# Minibinder design against a Bacillota CinA family protein

The target was a CinA family protein from Bacillota.

Target sequence: MVIEEKVVDYLIQKGYHIAFAESCTGGLASARIVNVPNASKVLNSSFVTYSNEAKMKFLGVKRESLEKYGAVSEQVAKEMACGVSKVADAEIGIGISGIAGPSGGTKEKPVGMVCFGIKVNQTCYTYTQYFLNKSRNEVRKESVDFVLTKLLELII

Starting binder: REFDPDKLAGIIVVPDEDDDGAAVYVAVYLDDDDRVAMYLSRPVSERQRERFRRIAERALRNN

Here is the predicted structure of the unmutated complex.
């Protein structure tokens, strides 16, 4: 069974919903879940929030956090995860914010840096991954692989 | 009427309930009166369209 099938099976069994707040992945994480039969039982809506304004308006990401830590940060990814969980009424909220490239990186935040928030009920976890020397599409795909794998580790 | 691209509030991704394995991408704009306007990546029933509008409005009101 592929990882997204395991995620959907667990969520159906628990009666849980999942929602994604995506930036650099552009809807790919949501689409991975939608590919699974019966995904509509566990995913009602997800949000793609490229701009800081969209993150604030749809997800309640704090302006202060964006100013202090930047959009690509564990703090903003956490706020994206918690915000999407609230907005979508989902026990599982996932925030993904990163730099898929080929441009947009700095020495401190290089291309391939991706931050994740995973909210499971009342608990939120954060991660940072560096998918270095990868194409834009590889960074995006590997981000989805990572976050779904990590989610399974947290819920199983 | 045409919407200003700078007025894009966000994109909502929703499973298409009539086509298992498909997603609808909903571009949400705010017009000059702060009303929600939506552009969809594929046609859907009027019931689904109304559901998407309620999702967008709930998100914007909670934040």
């Amino acid at each position: 069974m592929v990882i997204e099938e395991k995620v959907v099976d667990y969520l159906i069994q628990k009666g849980y919903h999942i929602a994604f707040a995506e930036s650099c992945t552009g809807g790919l994480a949501s689409a991975r879940i939608v590919n699974v039969p019966n995904a509509s039982k566990v995913l009602n809506s997800s949000f793609v929030t490229y701009s800081n304004e969209a993150k604030m308006k749809f997800l309640g990401v704090k302006r202060e956090s964006l100013e202090k830590y930047g959009a690509v940060s564990e703090q903003v990814a956490k706020e994206m995860a918690c915000g999407v969980s609230k907005v979508a009424d989902a026990e599982i909220g996932i925030g993904i914010s990163g730099i898929a490239g080929p441009s947009g990186g700095t020495k401190e935040k290089p291309v391939g840096m991706v931050c994740f928030g995973i909210k499971v009920n009342q608990t939120c976890y954060t991660y940072t991954q560096y998918f270095l020397n990868k194409s834009r599409n590889e960074v995006r795909k590997e981000s989805v692989d990572f976050v779904l794998t990590k989610l399974l580790e947290l819920i199983i | 009427r045409e919407f200003d691209p700078d007025k894009l509030a966000g994109i909502i991704v929703v499973p298409d309930e009539d086509d298992d394995g498909a997603a609808v991408y909903v571009a949400v704009y705010l017009d000059d009166d702060d009303r929600v306007a939506m552009y969809l990546s594929r046609p859907v029933s009027e019931r689904q369209r109304e559901r998407f509008r309620r999702i967008a409005e709930r998100a914007l009101r909670n934040n």

The structures and binding outcomes described here were all predicted by computer, not measured.

## The first strand and the helix

Round 1 made the change p.Gly10Ala, and the modelled interface improved. In the binder's first strand, Gly10 had only grazed target Val48 and Phe58, whereas alanine rested against Phe58. Elsewhere, binder Leu30 reached target Phe58, binder Ile55 met target Phe47, and binder Asp34 formed a salt bridge with target Lys57. The added methyl group probably filled a hydrophobic gap and may have steadied the strand. This design became the running best.

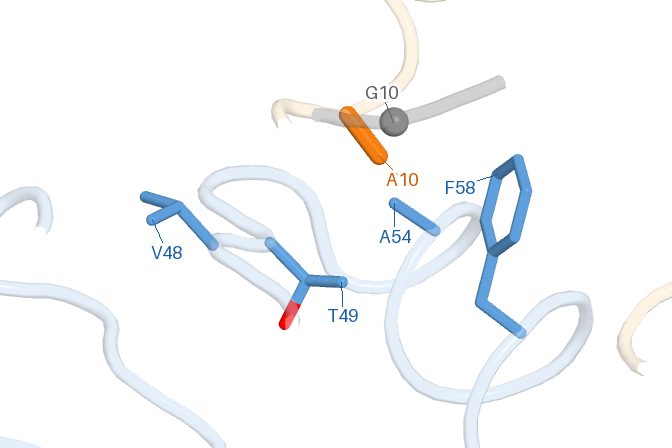
The change p.Gly10Ala near target Val48, Thr49, Ala54 and Phe58, with the old side chain gray, the new one orange and target residues blue. These views use one predicted model apiece and draw its polar contacts as dashes; the text follows the consensus of the predictions, so the two can differ.

Round 2, p.Ala59Ser, gave a poorer predicted binder and was dropped. From the binder's helix, Ala59 had touched target Phe47, Phe58 and Val87. Serine stayed against Phe47 and Val87 but exchanged the Phe58 packing for a hydrogen bond to its backbone. That bond apparently did not repay the cost of placing a hydroxyl among nonpolar side chains.

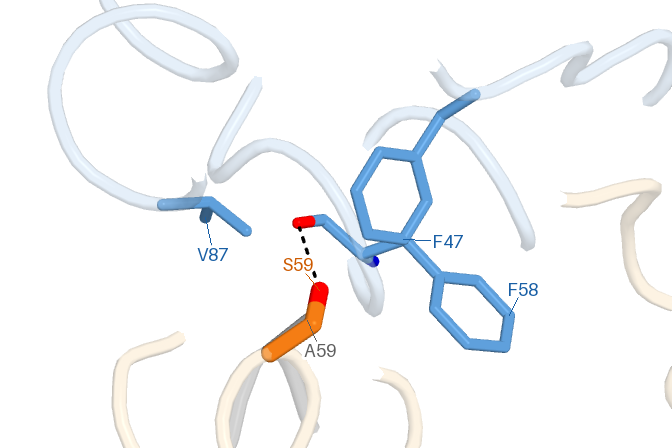
The change p.Ala59Ser with target Phe47, Phe58 and Val87.

In round 3, p.Val13Gln brought a large predicted loss and was rejected. Binder Val13 had lain against target Ser30 while its backbone hydrogen-bonded to target Ser46, pairing the two proteins' strands. With glutamine, the model could not place the binder reliably. A long polar side chain may fit poorly where a compact, strand-favoring one had sat.

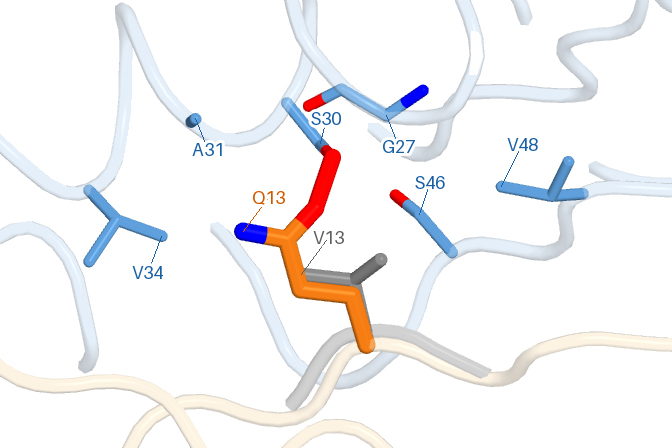
The change p.Val13Gln with target residues including Ser30, Val34, Ser46 and Val48.

## The amino terminus

With p.Arg1Ser in round 4, the design ranked better and became the running best. Neither residue made a lasting contact with the target from this terminal loop, so the contacts did not explain the gain.

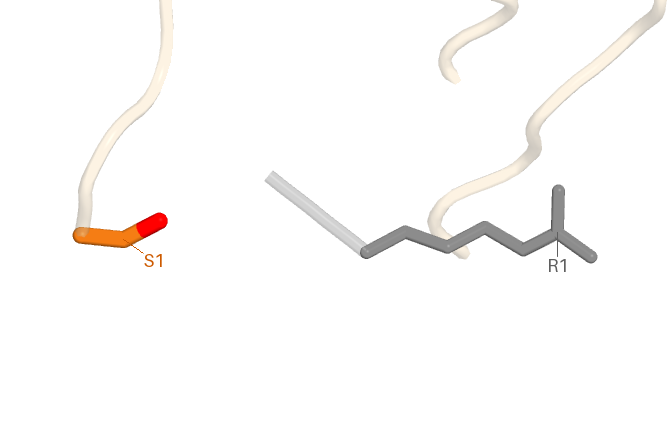
The change p.Arg1Ser, with the old binder laid onto the new pose and no target residue near enough to draw.

## The paired strand, its adjoining loop and the helix

Round 5 combined p.Ile11Leu, p.Ile12Ser, p.Gly21Tyr and p.Arg58Lys. The design was much less likely to bind, by the model, and was discarded. Binder Ile11 had met target Val48 through both packing and backbone hydrogen bonding, and binder Ile12 had leaned on target Phe47. Binder Gly21 had only skirted target Val34 and Asn35, as binder Arg58 had target Lys86, Val87 and Asp89. No dependable binding geometry emerged. Removing both isoleucines may have weakened the strand pairing, but no change could be singled out.

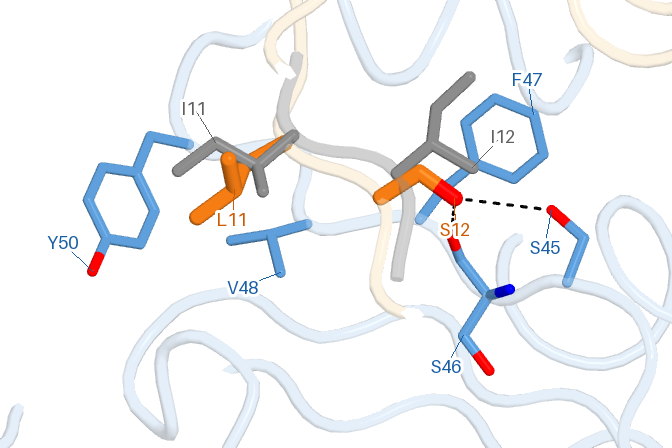
The changes p.Ile11Leu and p.Ile12Ser beside target Ser45, Ser46, Phe47, Val48 and Tyr50.

The p.Ala22Val design of round 6 ranked about level with the running best and was not adopted. Both versions of this binder loop residue just brushed target Val34, so the extra bulk seemed to find nothing to fill.

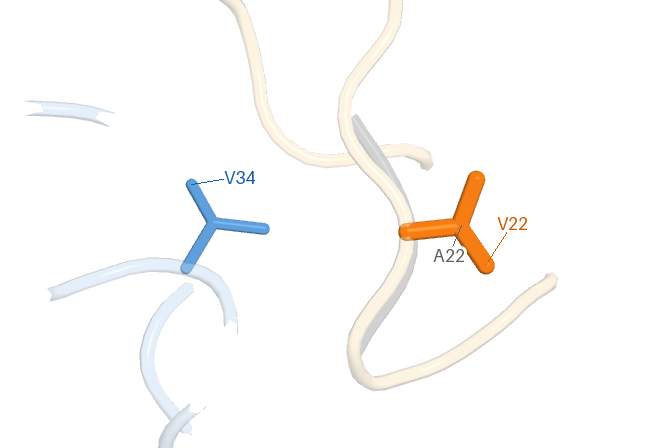
The change p.Ala22Val near target Val34.

Round 7 tried p.Ala59Val, and the modelled interface deteriorated sharply. Alanine had nestled among target Phe47, Phe58 and Val87, but valine left the binder's placement uncertain. Together with the serine result, this suggested a site that needs a side chain both small and nonpolar. Valine's branching also suits helices less well. Alanine stayed.

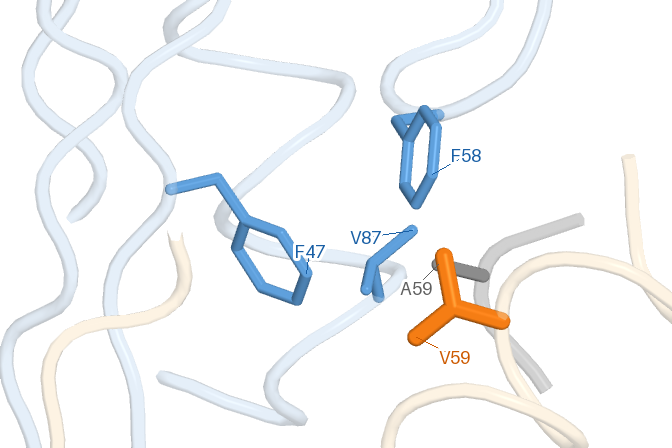
The change p.Ala59Val among target Phe47, Phe58 and Val87.

Round 8 joined p.Ile11Val, p.Leu30Phe, p.Ala56Leu and p.Asn62Thr, producing a far poorer predicted binder that was set aside. Binder Val11 kept the backbone bond to target Val48 but lost the packing, and binder Ile55 parted from target Phe47. In the binder's second strand, Phe30 added target Glu53 and Lys57 to the existing Phe58 contact. In its helix, Leu56 firmed up a marginal contact with target Phe58, and Thr62 did likewise with Lys86 while reaching Val87. Binder Asp20 also met target Pro37. These additions did not offset whatever was harmful, perhaps crowding around Phe58 or looser strand packing.

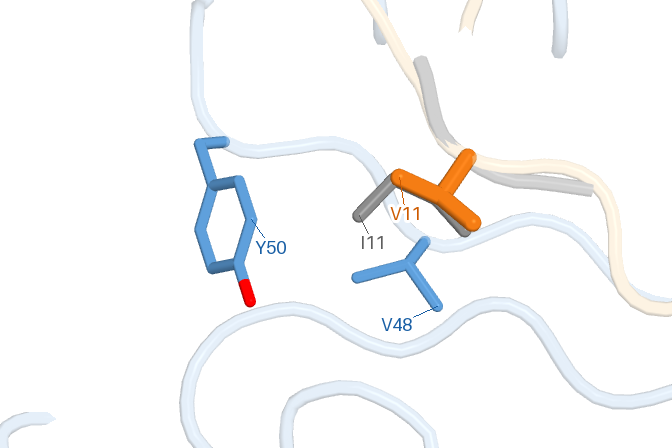
The change p.Ile11Val near target Val48 and Tyr50.

In round 9, p.Val13Ser ranked much worse and was not kept. The binder's backbone bond to target Ser46 survived, but its packing against target Ser30 disappeared. Since glutamine had also fared badly, the position appeared to need valine's compact hydrophobic bulk as well as the backbone pairing.

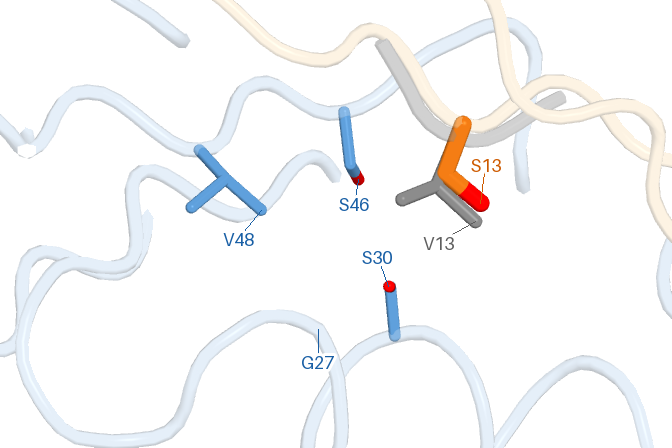
The change p.Val13Ser with target Gly27, Ser30, Ser46 and Val48.

Round 10 introduced p.Ala10Leu, p.Ile11Glu, p.Ile55Ser and p.Asn63Val, at a heavy predicted loss, and the running best stood. Binder Ala10 had contacted target Phe58, Ile11 had paired with target Val48, Ile55 had covered target Ser45 and Phe47, and Asn63 had hydrogen-bonded to the backbone of target Gly60. The model found no trustworthy arrangement for the new complex. Making two hydrophobic contact residues polar was a plausible cause, though the four effects were inseparable.

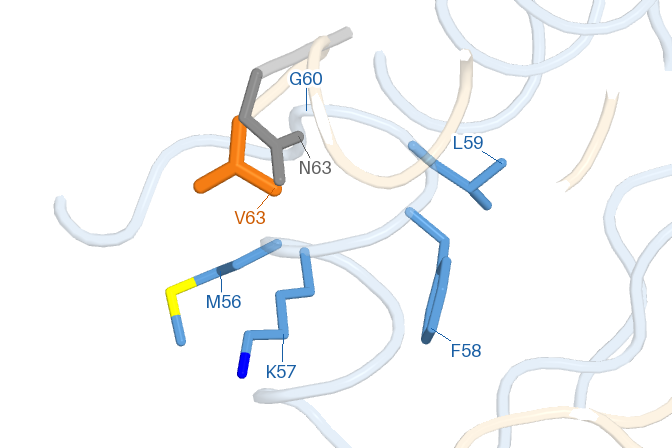
The change p.Asn63Val near target Met56, Lys57, Phe58, Leu59 and Gly60.

## The loop and second strand near target Ala31 and Val34

After p.Gly21Leu in round 11, the design was far less likely to bind, by the model, so glycine remained. Binder Gly21 had faint contact with target Val34 and Asn35, and leucine with Val34 alone, too little difference to explain the loss. The loop may need a backbone shape that glycine adopts most easily, which would also fit the round 5 design carrying tyrosine here.

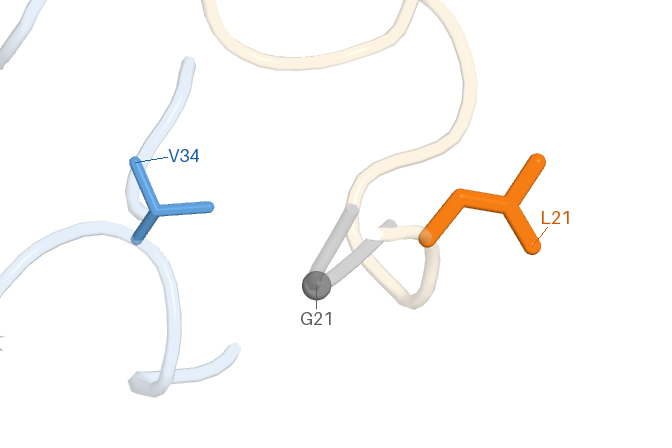
The change p.Gly21Leu near target Val34.

The modelled interface also deteriorated greatly with p.Tyr25Val in round 12, and the change was dropped. Tyr25, in the binder's second strand, had only glanced off target Ala31, and valine made no consistent target contact. So slight a contact hardly accounted for the result, and the ring may instead have supported the binder's own fold.

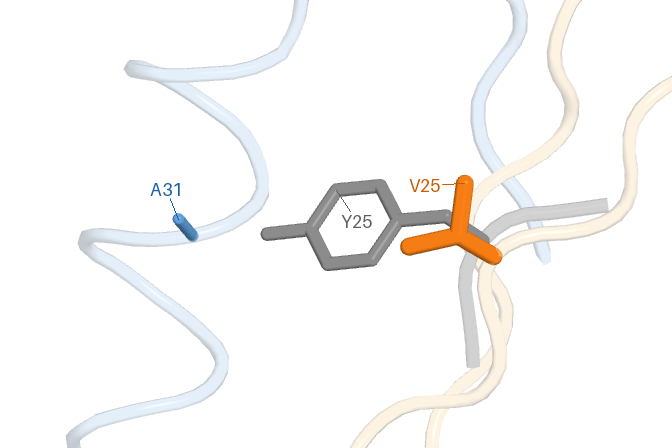
The change p.Tyr25Val near target Ala31.

## The helix tip and the binder's sheet

Round 13, p.Asn62Leu, yielded a better predicted binder and a new running best. At the end of the binder's helix, asparagine had lightly touched target Lys86, while leucine lightly touched both Lys86 and Val87. Leucine favors helices and may have suited Val87 and the hydrocarbon stretch of the lysine, although such weak contacts left the reason uncertain.

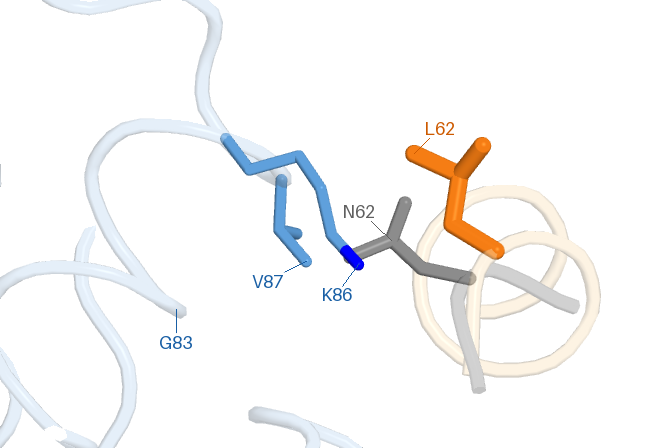
The change p.Asn62Leu near target Gly83, Lys86 and Val87.

Round 14 combined p.Lys7Arg, p.Val14Ala, p.Met38Leu and p.Tyr39Leu for a predicted gain, and all four entered the running best. Binder position 7, in a loop, and positions 38 and 39, in the third strand, had no persistent target contact before or after. Binder Ala14 remained loosely beside target Asn44 and Ser45 and now also grazed Val34.

Elsewhere, binder Ile12 gained target Ser45, and binder Ile55 gained target Val87 and Ala88. Binder Ala23, Ala59 and Asn63 lost target Val34, Phe47 and Leu59, respectively. The binder seemed to have settled a little differently, but no single change could take the credit.

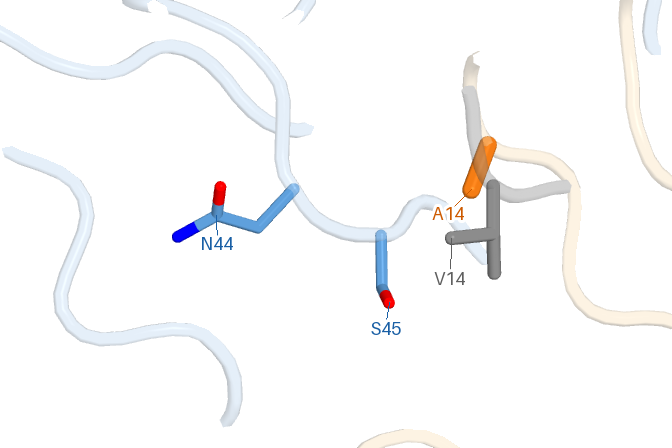
The change p.Val14Ala beside target Asn44 and Ser45.

## The strand's end and the helix face

Round 15 made the change p.Pro15Asn, which ranked worse and was not retained. At the end of the binder's first strand, proline had fitted against target Val34, Ser40 and Leu43. Asparagine kept only the Ser40 packing and hydrogen-bonded to the Leu43 backbone. Binder Ile12 lost target Ser45, and binder Asp20 lost target Pro37 and its bond to the Asn38 backbone, though binder Ala59 and Asn63 regained target Phe47 and Leu59. Proline's rigid, nonpolar ring probably both filled this patch and positioned the following loop.

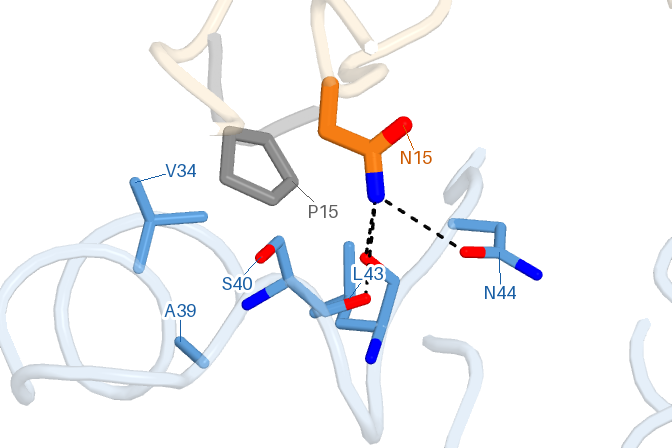
The change p.Pro15Asn with target Val34, Ala39, Ser40, Leu43 and Asn44.

In round 16, p.Leu60Glu made a much poorer predicted binder and was rejected. From the binder's helix, leucine had pressed against target Lys57 and Phe58, whereas glutamate scarcely reached either and formed no salt bridge with the lysine. New contacts from binder Leu30 to target Lys57 and binder Ala59 to target Phe47 did not compensate. This spot apparently needed hydrophobic cover more than an opposite charge.

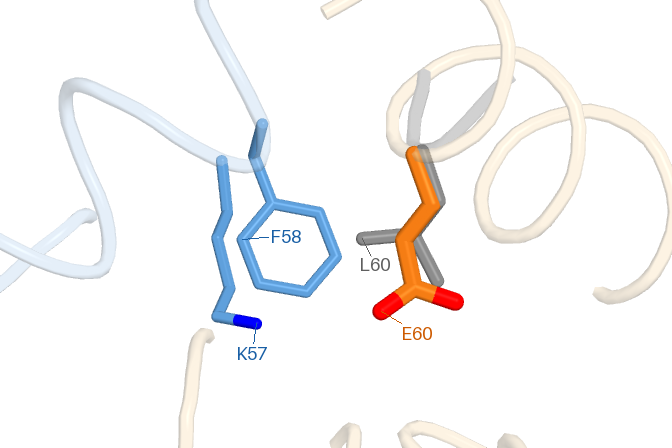
The change p.Leu60Glu beside target Lys57 and Phe58.

## What the target favors

The round 14 design was the overall best, ranking far better than the start with a confidently predicted interface. It carried p.Arg1Ser, p.Lys7Arg, p.Gly10Ala, p.Val14Ala, p.Met38Leu, p.Tyr39Leu and p.Asn62Leu.

Its sequence: SEFDPDRLAAIIVAPDEDDDGAAVYVAVYLDDDDRVALLLSRPVSERQRERFRRIAERALRLN

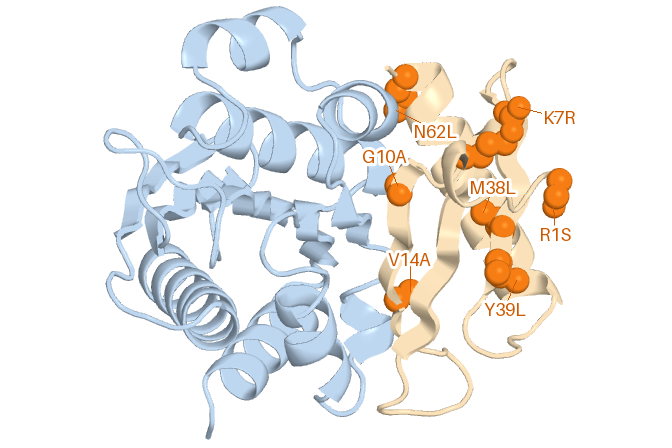
The whole final complex, with the target pale blue, the binder pale orange and side chains that differ from the start as orange spheres.

The predictions favor a binder strand that pairs with target Ser46 and Val48 and carries nonpolar side chains. Binder Val13 suited target Ser30, and Pro15 suited target Val34, Ser40 and Leu43. Binder Ile11 and Ile12 covered target Val48 and Phe47, though neither was changed alone.

They also favor close hydrophobic packing around target Phe58, supplied by binder Ala9, Ala10, Val28, Leu30, Ala59 and Leu60, with position 59 kept small. Binder Ile55 and Leu62 extended this surface to target Val87. Polar contacts bordered it, including salt bridges from binder Asp34 to target Lys57 and binder Arg58 to target Asp89, and hydrogen bonds from binder Asp20 and Asn63 to the target backbone. Their individual value was not isolated.

The model argues against polar replacements at binder positions 13, 15, 59 and 60, even where a new hydrogen bond forms, and against added bulk at 21 and 59. It also favors keeping binder Tyr25 despite that residue's minimal contact with the target.